Designing an antibody against a DUF3303 family protein

How does an antibody hold a surface that mixes charged side chains with nonpolar ones? This site, on a DUF3303 family protein from unclassified Methanomassiliicoccales, spreads both kinds across helices, loops and a strand. Covering nonpolar groups is generally favorable, but polar groups that give up their water need partners in return.

The target sequence, possibly a single domain: MTYCMVTHSWKSEQYKLVARKVIEALQNLPKGTAIISSHVDARLNSAWCVYETGNPDELVSYLVKSVPEMTSQAIPVIQFFPPCADLYKMIHVMSQ

The starting antibody variable domains: VH: EVQLVESGGGLVKPGGSLKLSCAASGFTFDDYNMSWVRQTPEKRLEWVAMISNDGDLKYYPDSVKGRFTISRDNAKNTLYLQMSSLRSEDTAMYYCARSYGRNSFGYWGQGTLVTVSS VL: DIQMTQSPASQSASLGESVTITCLASQTINDHLAWYQQKPGKSPQLLIYAAKYLMDGVPSRFSGSGSGTKFSFKISSLQAEDFVSYYCQQGYTNLLTFGGGTKLEIK

Predicted complex (target, then binder):
Amino acid sequence: MTYCMVTHSWKSEQYKLVARKVIEALQNLPKGTAIISSHVDARLNSAWCVYETGNPDELVSYLVKSVPEMTSQAIPVIQFFPPCADLYKMIHVMSQ
Amino acid sequence: EVQLVESGGGLVKPGGSLKLSCAASGFTFDDYNMSWVRQTPEKRLEWVAMISNDGDLKYYPDSVKGRFTISRDNAKNTLYLQMSSLRSEDTAMYYCARSYGRNSFGYWGQGTLVTVSS
Amino acid sequence: DIQMTQSPASQSASLGESVTITCLASQTINDHLAWYQQKPGKSPQLLIYAAKYLMDGVPSRFSGSGSGTKFSFKISSLQAEDFVSYYCQQGYTNLLTFGGGTKLEIK
């Protein structure tokens, strides 16, 4: 299980259609995948979502097929705040 | 069932004008961006216009900019293409197409033929 | 404008063989590439969008791959109905462009 940031974009004029499809897609996420946080820009054309998943490629494929109007790209991420163990190790190394 | 039916094609002399219509049914028309795509006698596909779902944004390639105008009437579920200053190279089958995602065309009508000749 | 260079322009093949069609974009289009099939006398039909995702009802012998500037479309185990025309199309910008097409002919 890892955290990944999935970035989303869509044509702003289609935001209502995208929202309806996303709501349905989130109800049927692949097994072992959970949404952690979601932020939508104020212009309603982009979103940044953090998921916990064991299979980021499966998650992206599911989202693309469920919402063809929405572009999705996953990036593995590490929690910076509150600090996680991996970040704390990196801060320790840099302070020497 | 998504249906797109084009009409208004015909024979026109160079410099003439023609208005095409596309009747849409089987989906919520004002949710979707719409396009006109033409196919030349040489079988090349060319996109010629796109209009946003609410009609506020319109896009054209340089080959038709200033001569063609896309419009839509969402109350009538109808897409239009007003063509003017027609040239022989505008001879083509004109298709109405609905967006699917990533500016692809998921649904196409049967086409209406426009012939521009002396 | 983004130019799409599709090759080959025509291809002969036999039933059961595999073929690959290539589209090259003049600049990156990320994954914004679609593949269409057109049967004689019919309008084009979307087979693949976003470079690799098959539309519902499209047989699994069709596949797509690539990102950026180079894209491939493959038909495995050719059937008689596959000997028609194919086009790629980029949708990365709002100035949409098609490849020149590939006509697939039976030997």

Residues are numbered sequentially along each chain, not by an antibody scheme. All structures, and all verdicts on whether binding rises, falls or holds, are computed rather than measured. Each variant is built on and compared with the reference, the best design so far.

Heavy-chain Tyr32, in CDR-H1, rests against the target's helical Leu17. What happens if we change Tyr32 to Glu?

Prediction: The variant is a far poorer predicted binder, with no reliable placement on the target. A carboxylate is probably a poor substitute for a ring covering leucine.

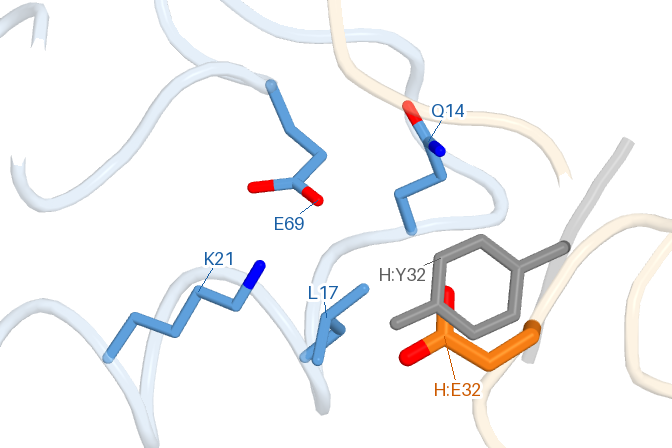
Heavy-chain Tyr32 to Glu near target Gln14, Leu17, Lys21 and Glu69, with the old side chain gray, the new one orange and target residues blue. Dashes in these pictures mark polar contacts in a single prediction; a bond that most other predictions lack is treated as absent in the text.

In CDR-H3, heavy-chain Tyr100 lies against the target's loop residue Pro68. What does Tyr100 to Ile do?

Prediction: The modelled interaction gets much weaker, and the docking becomes uncertain. Proline sits well against aromatic faces, so shape may matter beyond simple hydrophobicity.

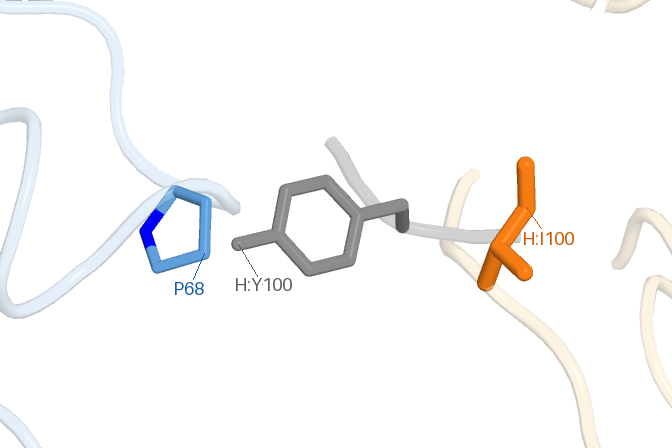
Heavy-chain Tyr100 to Ile beside target Pro68.

Light-chain Tyr49, a framework residue, contacts the target's Val64 and Pro68 and hydrogen-bonds to the Val64 backbone. What follows from Tyr49 to Phe?

Prediction: The predicted effect is positive, and this variant becomes the reference. Phe49 loses the hydrogen bond but keeps the nonpolar contacts. Perhaps that bond never repaid the cost of taking the hydroxyl out of water.

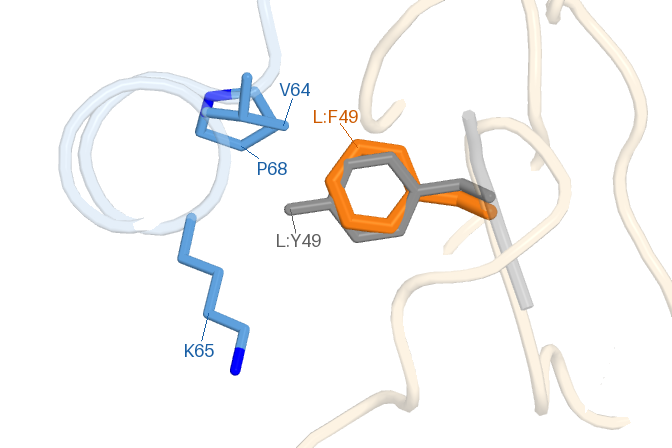
Light-chain Tyr49 to Phe beside target Val64, Lys65 and Pro68.

Heavy-chain Tyr100 and light-chain Phe49 both meet the target's Pro68, and Phe49 also meets Val64. What if we combine Tyr100 to His with Phe49 to Ser?

Prediction: Modelled binding weakens sharply, leaving no dependable arrangement. Both replacements are smaller and more polar, which may expose the nonpolar patch, though their effects cannot be separated.

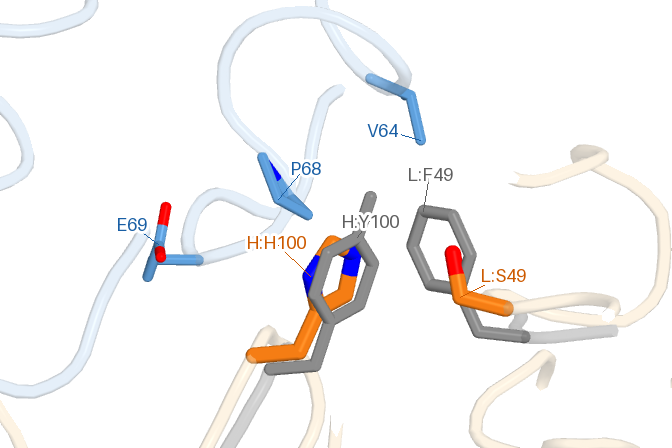
Heavy-chain Tyr100 to His and light-chain Phe49 to Ser near target Val64, Pro68 and Glu69.

Heavy-chain Gly101, in CDR-H3, only grazes the target's Pro68 and Glu69. How does Gly101 to Ala fare?

Prediction: It makes a much poorer predicted binder, whose position on the target is unclear. There may be no room for a methyl group, or the loop may need a bend that glycine makes easily.

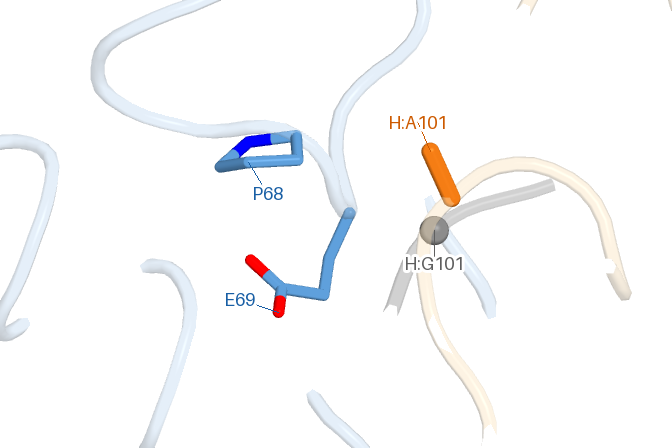
Heavy-chain Gly101 to Ala beside target Pro68 and Glu69.

Return to heavy-chain Tyr100, against the target's Pro68. What about Tyr100 to Asp?

Prediction: The predicted effect is negative. Asp100 finds no lasting partner, and heavy-chain Ser52 and Asn53 stop nestling against the target's Glu13. Losing the ring is again a likely cause, although the contacts do not explain why Asp costs less than Ile.

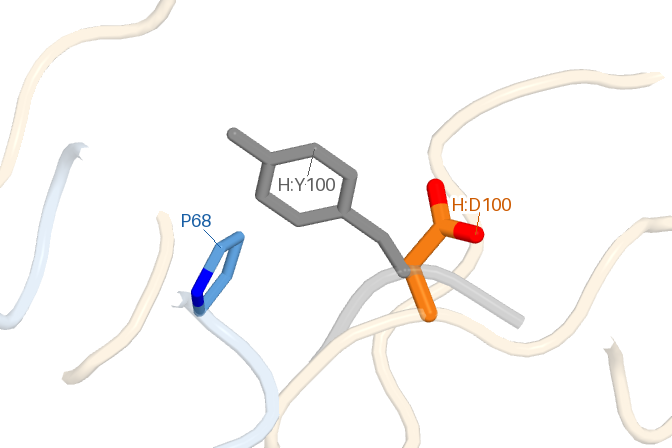
Heavy-chain Tyr100 to Asp beside target Pro68.

Heavy-chain Ser52, in CDR-H2, touches the target's loop residue Glu13. What comes of Ser52 to Ala?

Prediction: The modelled interaction is essentially unchanged, and the reference stays. Alanine makes the same contact, suggesting that the hydroxyl contributes little.

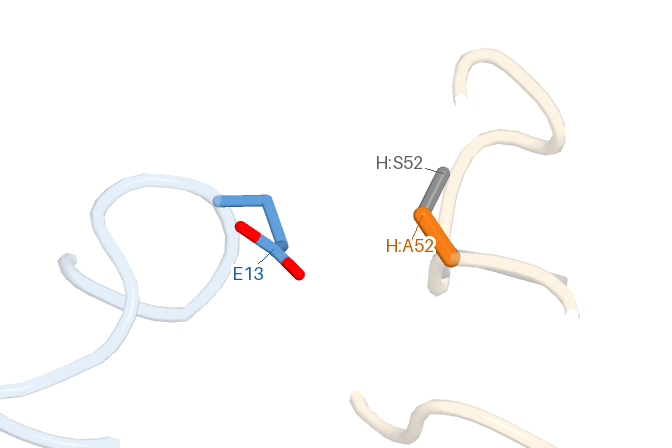
Heavy-chain Ser52 to Ala beside target Glu13.

Heavy-chain Asn33, in CDR-H1, hydrogen-bonds to the target's Glu13. What is the effect of Asn33 to Thr?

Prediction: We get a better predicted binder and a new reference. Thr33 gives up that bond and only brushes the target's Lys11 and Gln14, while the backbone of heavy-chain Asp31 gains a hydrogen bond to Gln14. The benefit may be indirect, through how the loop settles.

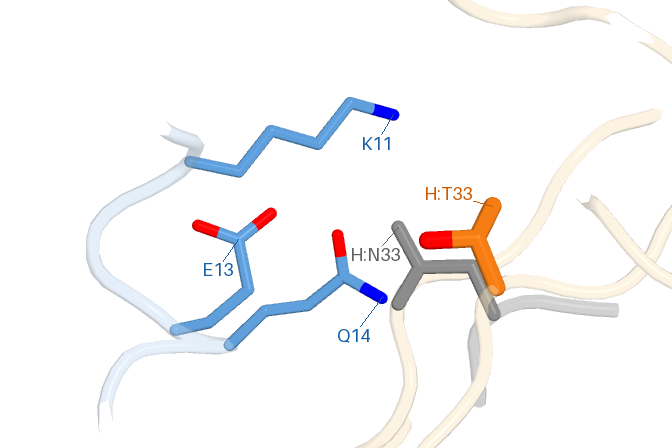
Heavy-chain Asn33 to Thr near target Lys11, Glu13 and Gln14.

Heavy-chain Arg102, in CDR-H3, leans on Thr71 in a target strand. Where does Arg102 to Pro lead?

Prediction: The predicted effect is strongly negative, and no trustworthy complex emerges. Proline shortens the side chain and constrains the backbone, either of which could disturb this loop's fit.

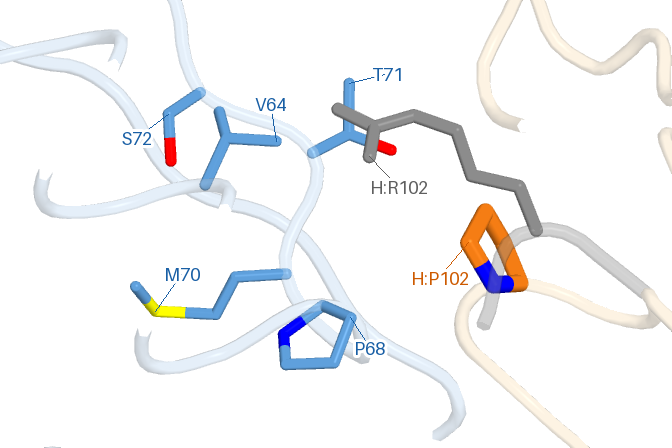
Heavy-chain Arg102 to Pro near target Val64, Pro68, Met70, Thr71 and Ser72.

Heavy-chain Asp31, in CDR-H1, forms a salt bridge with the target's Arg20, touches Leu17 and bonds to Gln14 through its backbone. What happens with Asp31 to Asn?

Prediction: The modelled interaction gets far weaker, with no convincing binding geometry. Since asparagine is nearly the same shape, the lost charge opposite Arg20 is the likely cause.

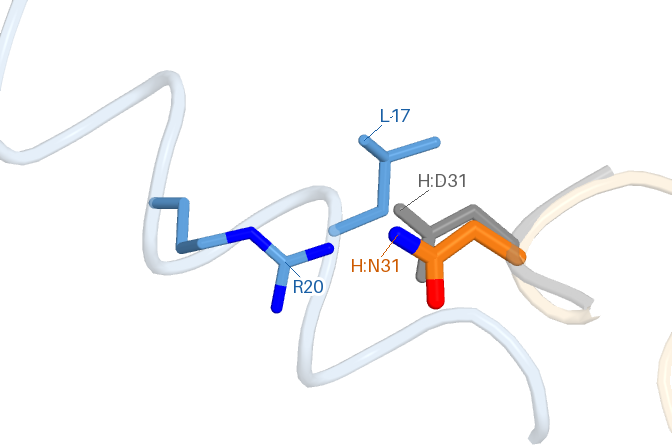
Heavy-chain Asp31 to Asn, laid onto the earlier design's pose, beside target Leu17 and Arg20.

Heavy-chain Arg102 meets the target's Thr71, whereas light-chain Thr93, in CDR-L3, has no consistent contact. What do Arg102 to Tyr and Thr93 to Asp do together?

Prediction: The predicted effect is neutral, so neither is kept. Tyr102 retains the Thr71 contact and hydrogen-bonds to the backbone of the target's Ser72. Asp93 remains without a partner.

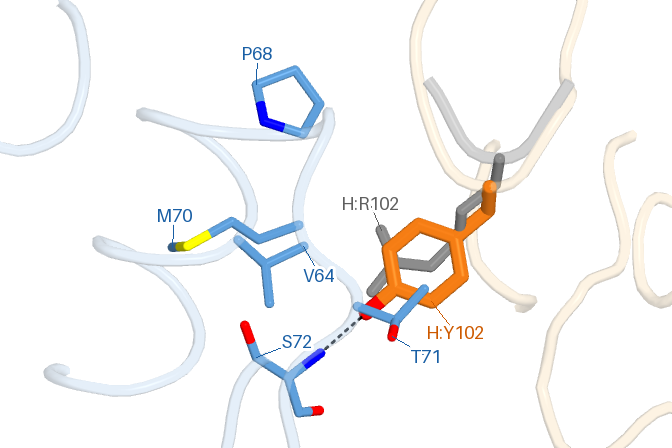
Heavy-chain Arg102 to Tyr near target Val64, Pro68, Met70, Thr71 and Ser72.

And what of heavy-chain Arg102 to Tyr alone, at that same contact with the target's Thr71?

Prediction: Modelled binding again holds level, and Arg102 stays. Tyr102 makes the same contacts, and light-chain His32 now reaches Thr71 too. The positive charge seems dispensable, and the extra contacts bring no clear gain.

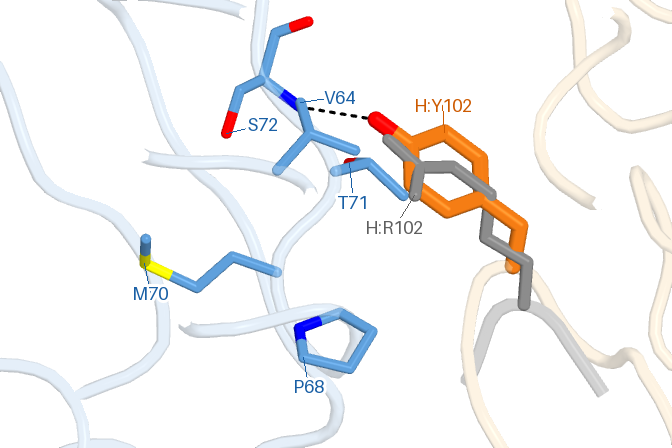
Heavy-chain Arg102 to Tyr alone, near target Val64, Pro68, Met70, Thr71 and Ser72.

Heavy-chain Asn53, in CDR-H2, sits against the target's Glu13 and hydrogen-bonds to its backbone. How does Asn53 to Ala compare?

Prediction: This is a poorer predicted binder. Ala53 scarcely reaches Glu13, so the loss probably reflects both the missing amide and the reduced contact.

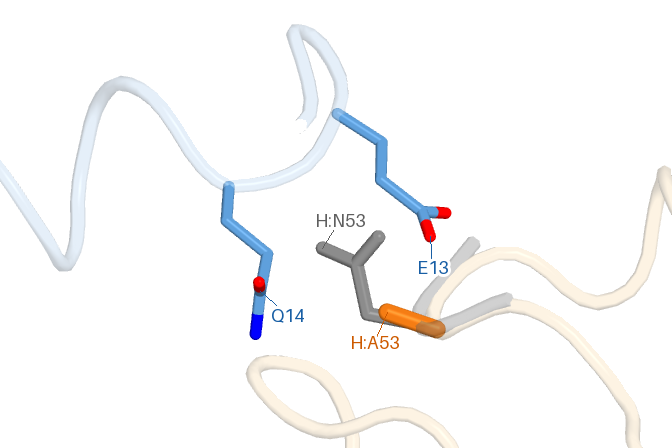
Heavy-chain Asn53 to Ala beside target Glu13 and Gln14.

Heavy-chain Ser99, in CDR-H3, skims the target's Gln14, and light-chain Asn94, in CDR-L3, skims its Lys11. What if we pair Ser99 to Asp with Asn94 to Asp?

Prediction: The modelled interaction gets stronger, and both changes enter the reference. Asp99 hydrogen-bonds to Gln14, and Asp94 forms a salt bridge with Lys11. These plausibly outweigh the losses elsewhere: heavy-chain Asp31 drops its bond to Gln14, Ser52 its contact with the target's Glu13, and Asn53 its bond to the Glu13 backbone. Neither change can be credited alone.

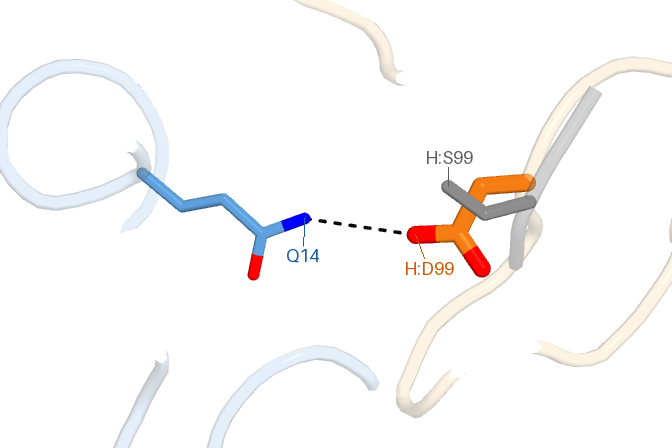
Heavy-chain Ser99 to Asp beside target Gln14.

In CDR-H3, heavy-chain Tyr100 covers the target's Pro68, and heavy-chain Asn103 hydrogen-bonds to its Lys11. What results from Tyr100 to Phe with Asn103 to Gln?

Prediction: The predicted effect is negative. Yet Phe100 still covers Pro68, Gln103 both bonds to and lies along Lys11, and heavy-chain Arg102 gains a bond to the target's Met70 backbone. The contacts do not explain the decline, and either change could be responsible.

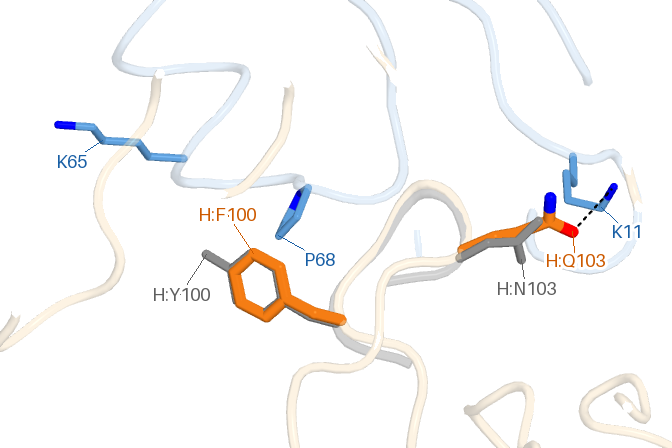
Heavy-chain Tyr100 to Phe and Asn103 to Gln near target Lys11, Lys65 and Pro68.

Heavy-chain Asp31 touches the target's Leu17 and pairs with its Arg20, while light-chain Asp94 pairs with its Lys11. What about Asp31 to Lys with Asp94 to Gly?

Prediction: The variant is a far poorer predicted binder and cannot be placed with confidence. Both salt-bridging carboxylates are gone, and Lys31 may repel Arg20, but the share of each change is unknown.

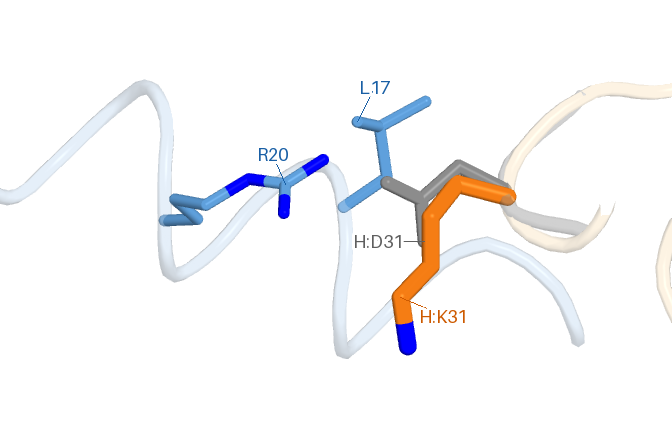
Heavy-chain Asp31 to Lys beside target Leu17 and Arg20.

Heavy-chain Gly101 just brushes the target's Pro68 and Glu69, and light-chain Phe49 covers its Val64 and Pro68. How do Gly101 to Lys and Phe49 to Met fare together?

Prediction: The modelled interaction gets much weaker, and the docking is unresolved. Lysine might seem suited to Glu69, but even alanine was costly here. Crowding or loop strain could suffice, leaving methionine's effect unknown.

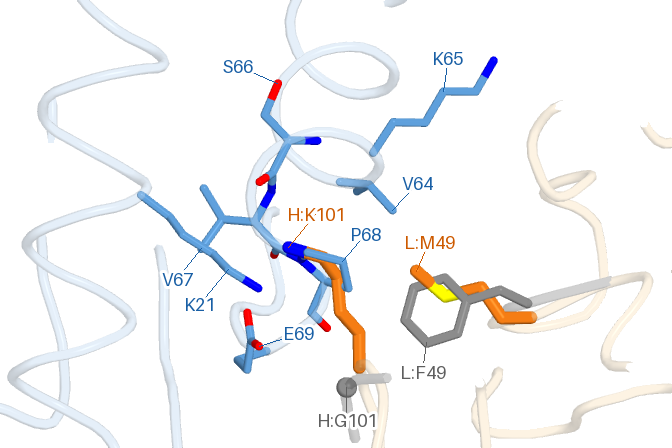
Light-chain Phe49 to Met and heavy-chain Gly101 to Lys, laid onto the earlier design's pose, near target Lys21, Val64, Lys65, Ser66, Val67, Pro68 and Glu69.

The best design overall carries heavy-chain Asn33 to Thr and Ser99 to Asp, with light-chain Tyr49 to Phe and Asn94 to Asp. It is a far better predicted binder than the start, though its modelled interface is only moderately certain.

Its sequence: VH: EVQLVESGGGLVKPGGSLKLSCAASGFTFDDYTMSWVRQTPEKRLEWVAMISNDGDLKYYPDSVKGRFTISRDNAKNTLYLQMSSLRSEDTAMYYCARDYGRNSFGYWGQGTLVTVSS VL: DIQMTQSPASQSASLGESVTITCLASQTINDHLAWYQQKPGKSPQLLIFAAKYLMDGVPSRFSGSGSGTKFSFKISSLQAEDFVSYYCQQGYTDLLTFGGGTKLEIK

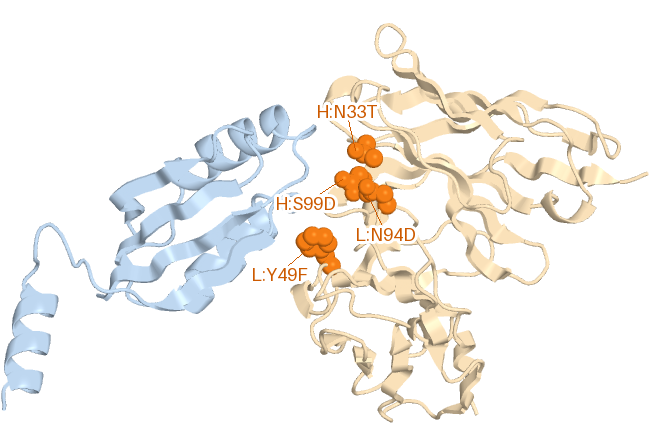
The whole final complex, with the target pale blue, the binder pale orange and side chains that differ from the start as orange spheres.

So what does this target want? The predictions favor aromatic cover for its nonpolar residues: heavy-chain Tyr32 on Leu17, heavy-chain Tyr100 on Pro68, and light-chain Phe49 on Val64 and Pro68. Light-chain Tyr53, never varied, adds cover at the target's Ser61 and Val64.

They also favor carboxylates facing the target's hydrogen-bond donors: heavy-chain Asp31 at Arg20 and, tested as a pair, heavy-chain Asp99 at Gln14 with light-chain Asp94 at Lys11. On the heavy chain, they support keeping Gly101, Asn53 near the target's Glu13 and, less certainly, Asn103 at its Lys11. Thr is preferred to Asn at position 33, while 52 accepts Ser or Ala and 102 accepts Arg or Tyr.

They argue against replacing the rings at heavy-chain 32 and 100 with acidic or aliphatic groups like those tried, removing the charge at 31, enlarging 101 or putting proline at 102. Nor do they reward hydrogen bonds for their own sake: a design can lose one and still be the better predicted binder.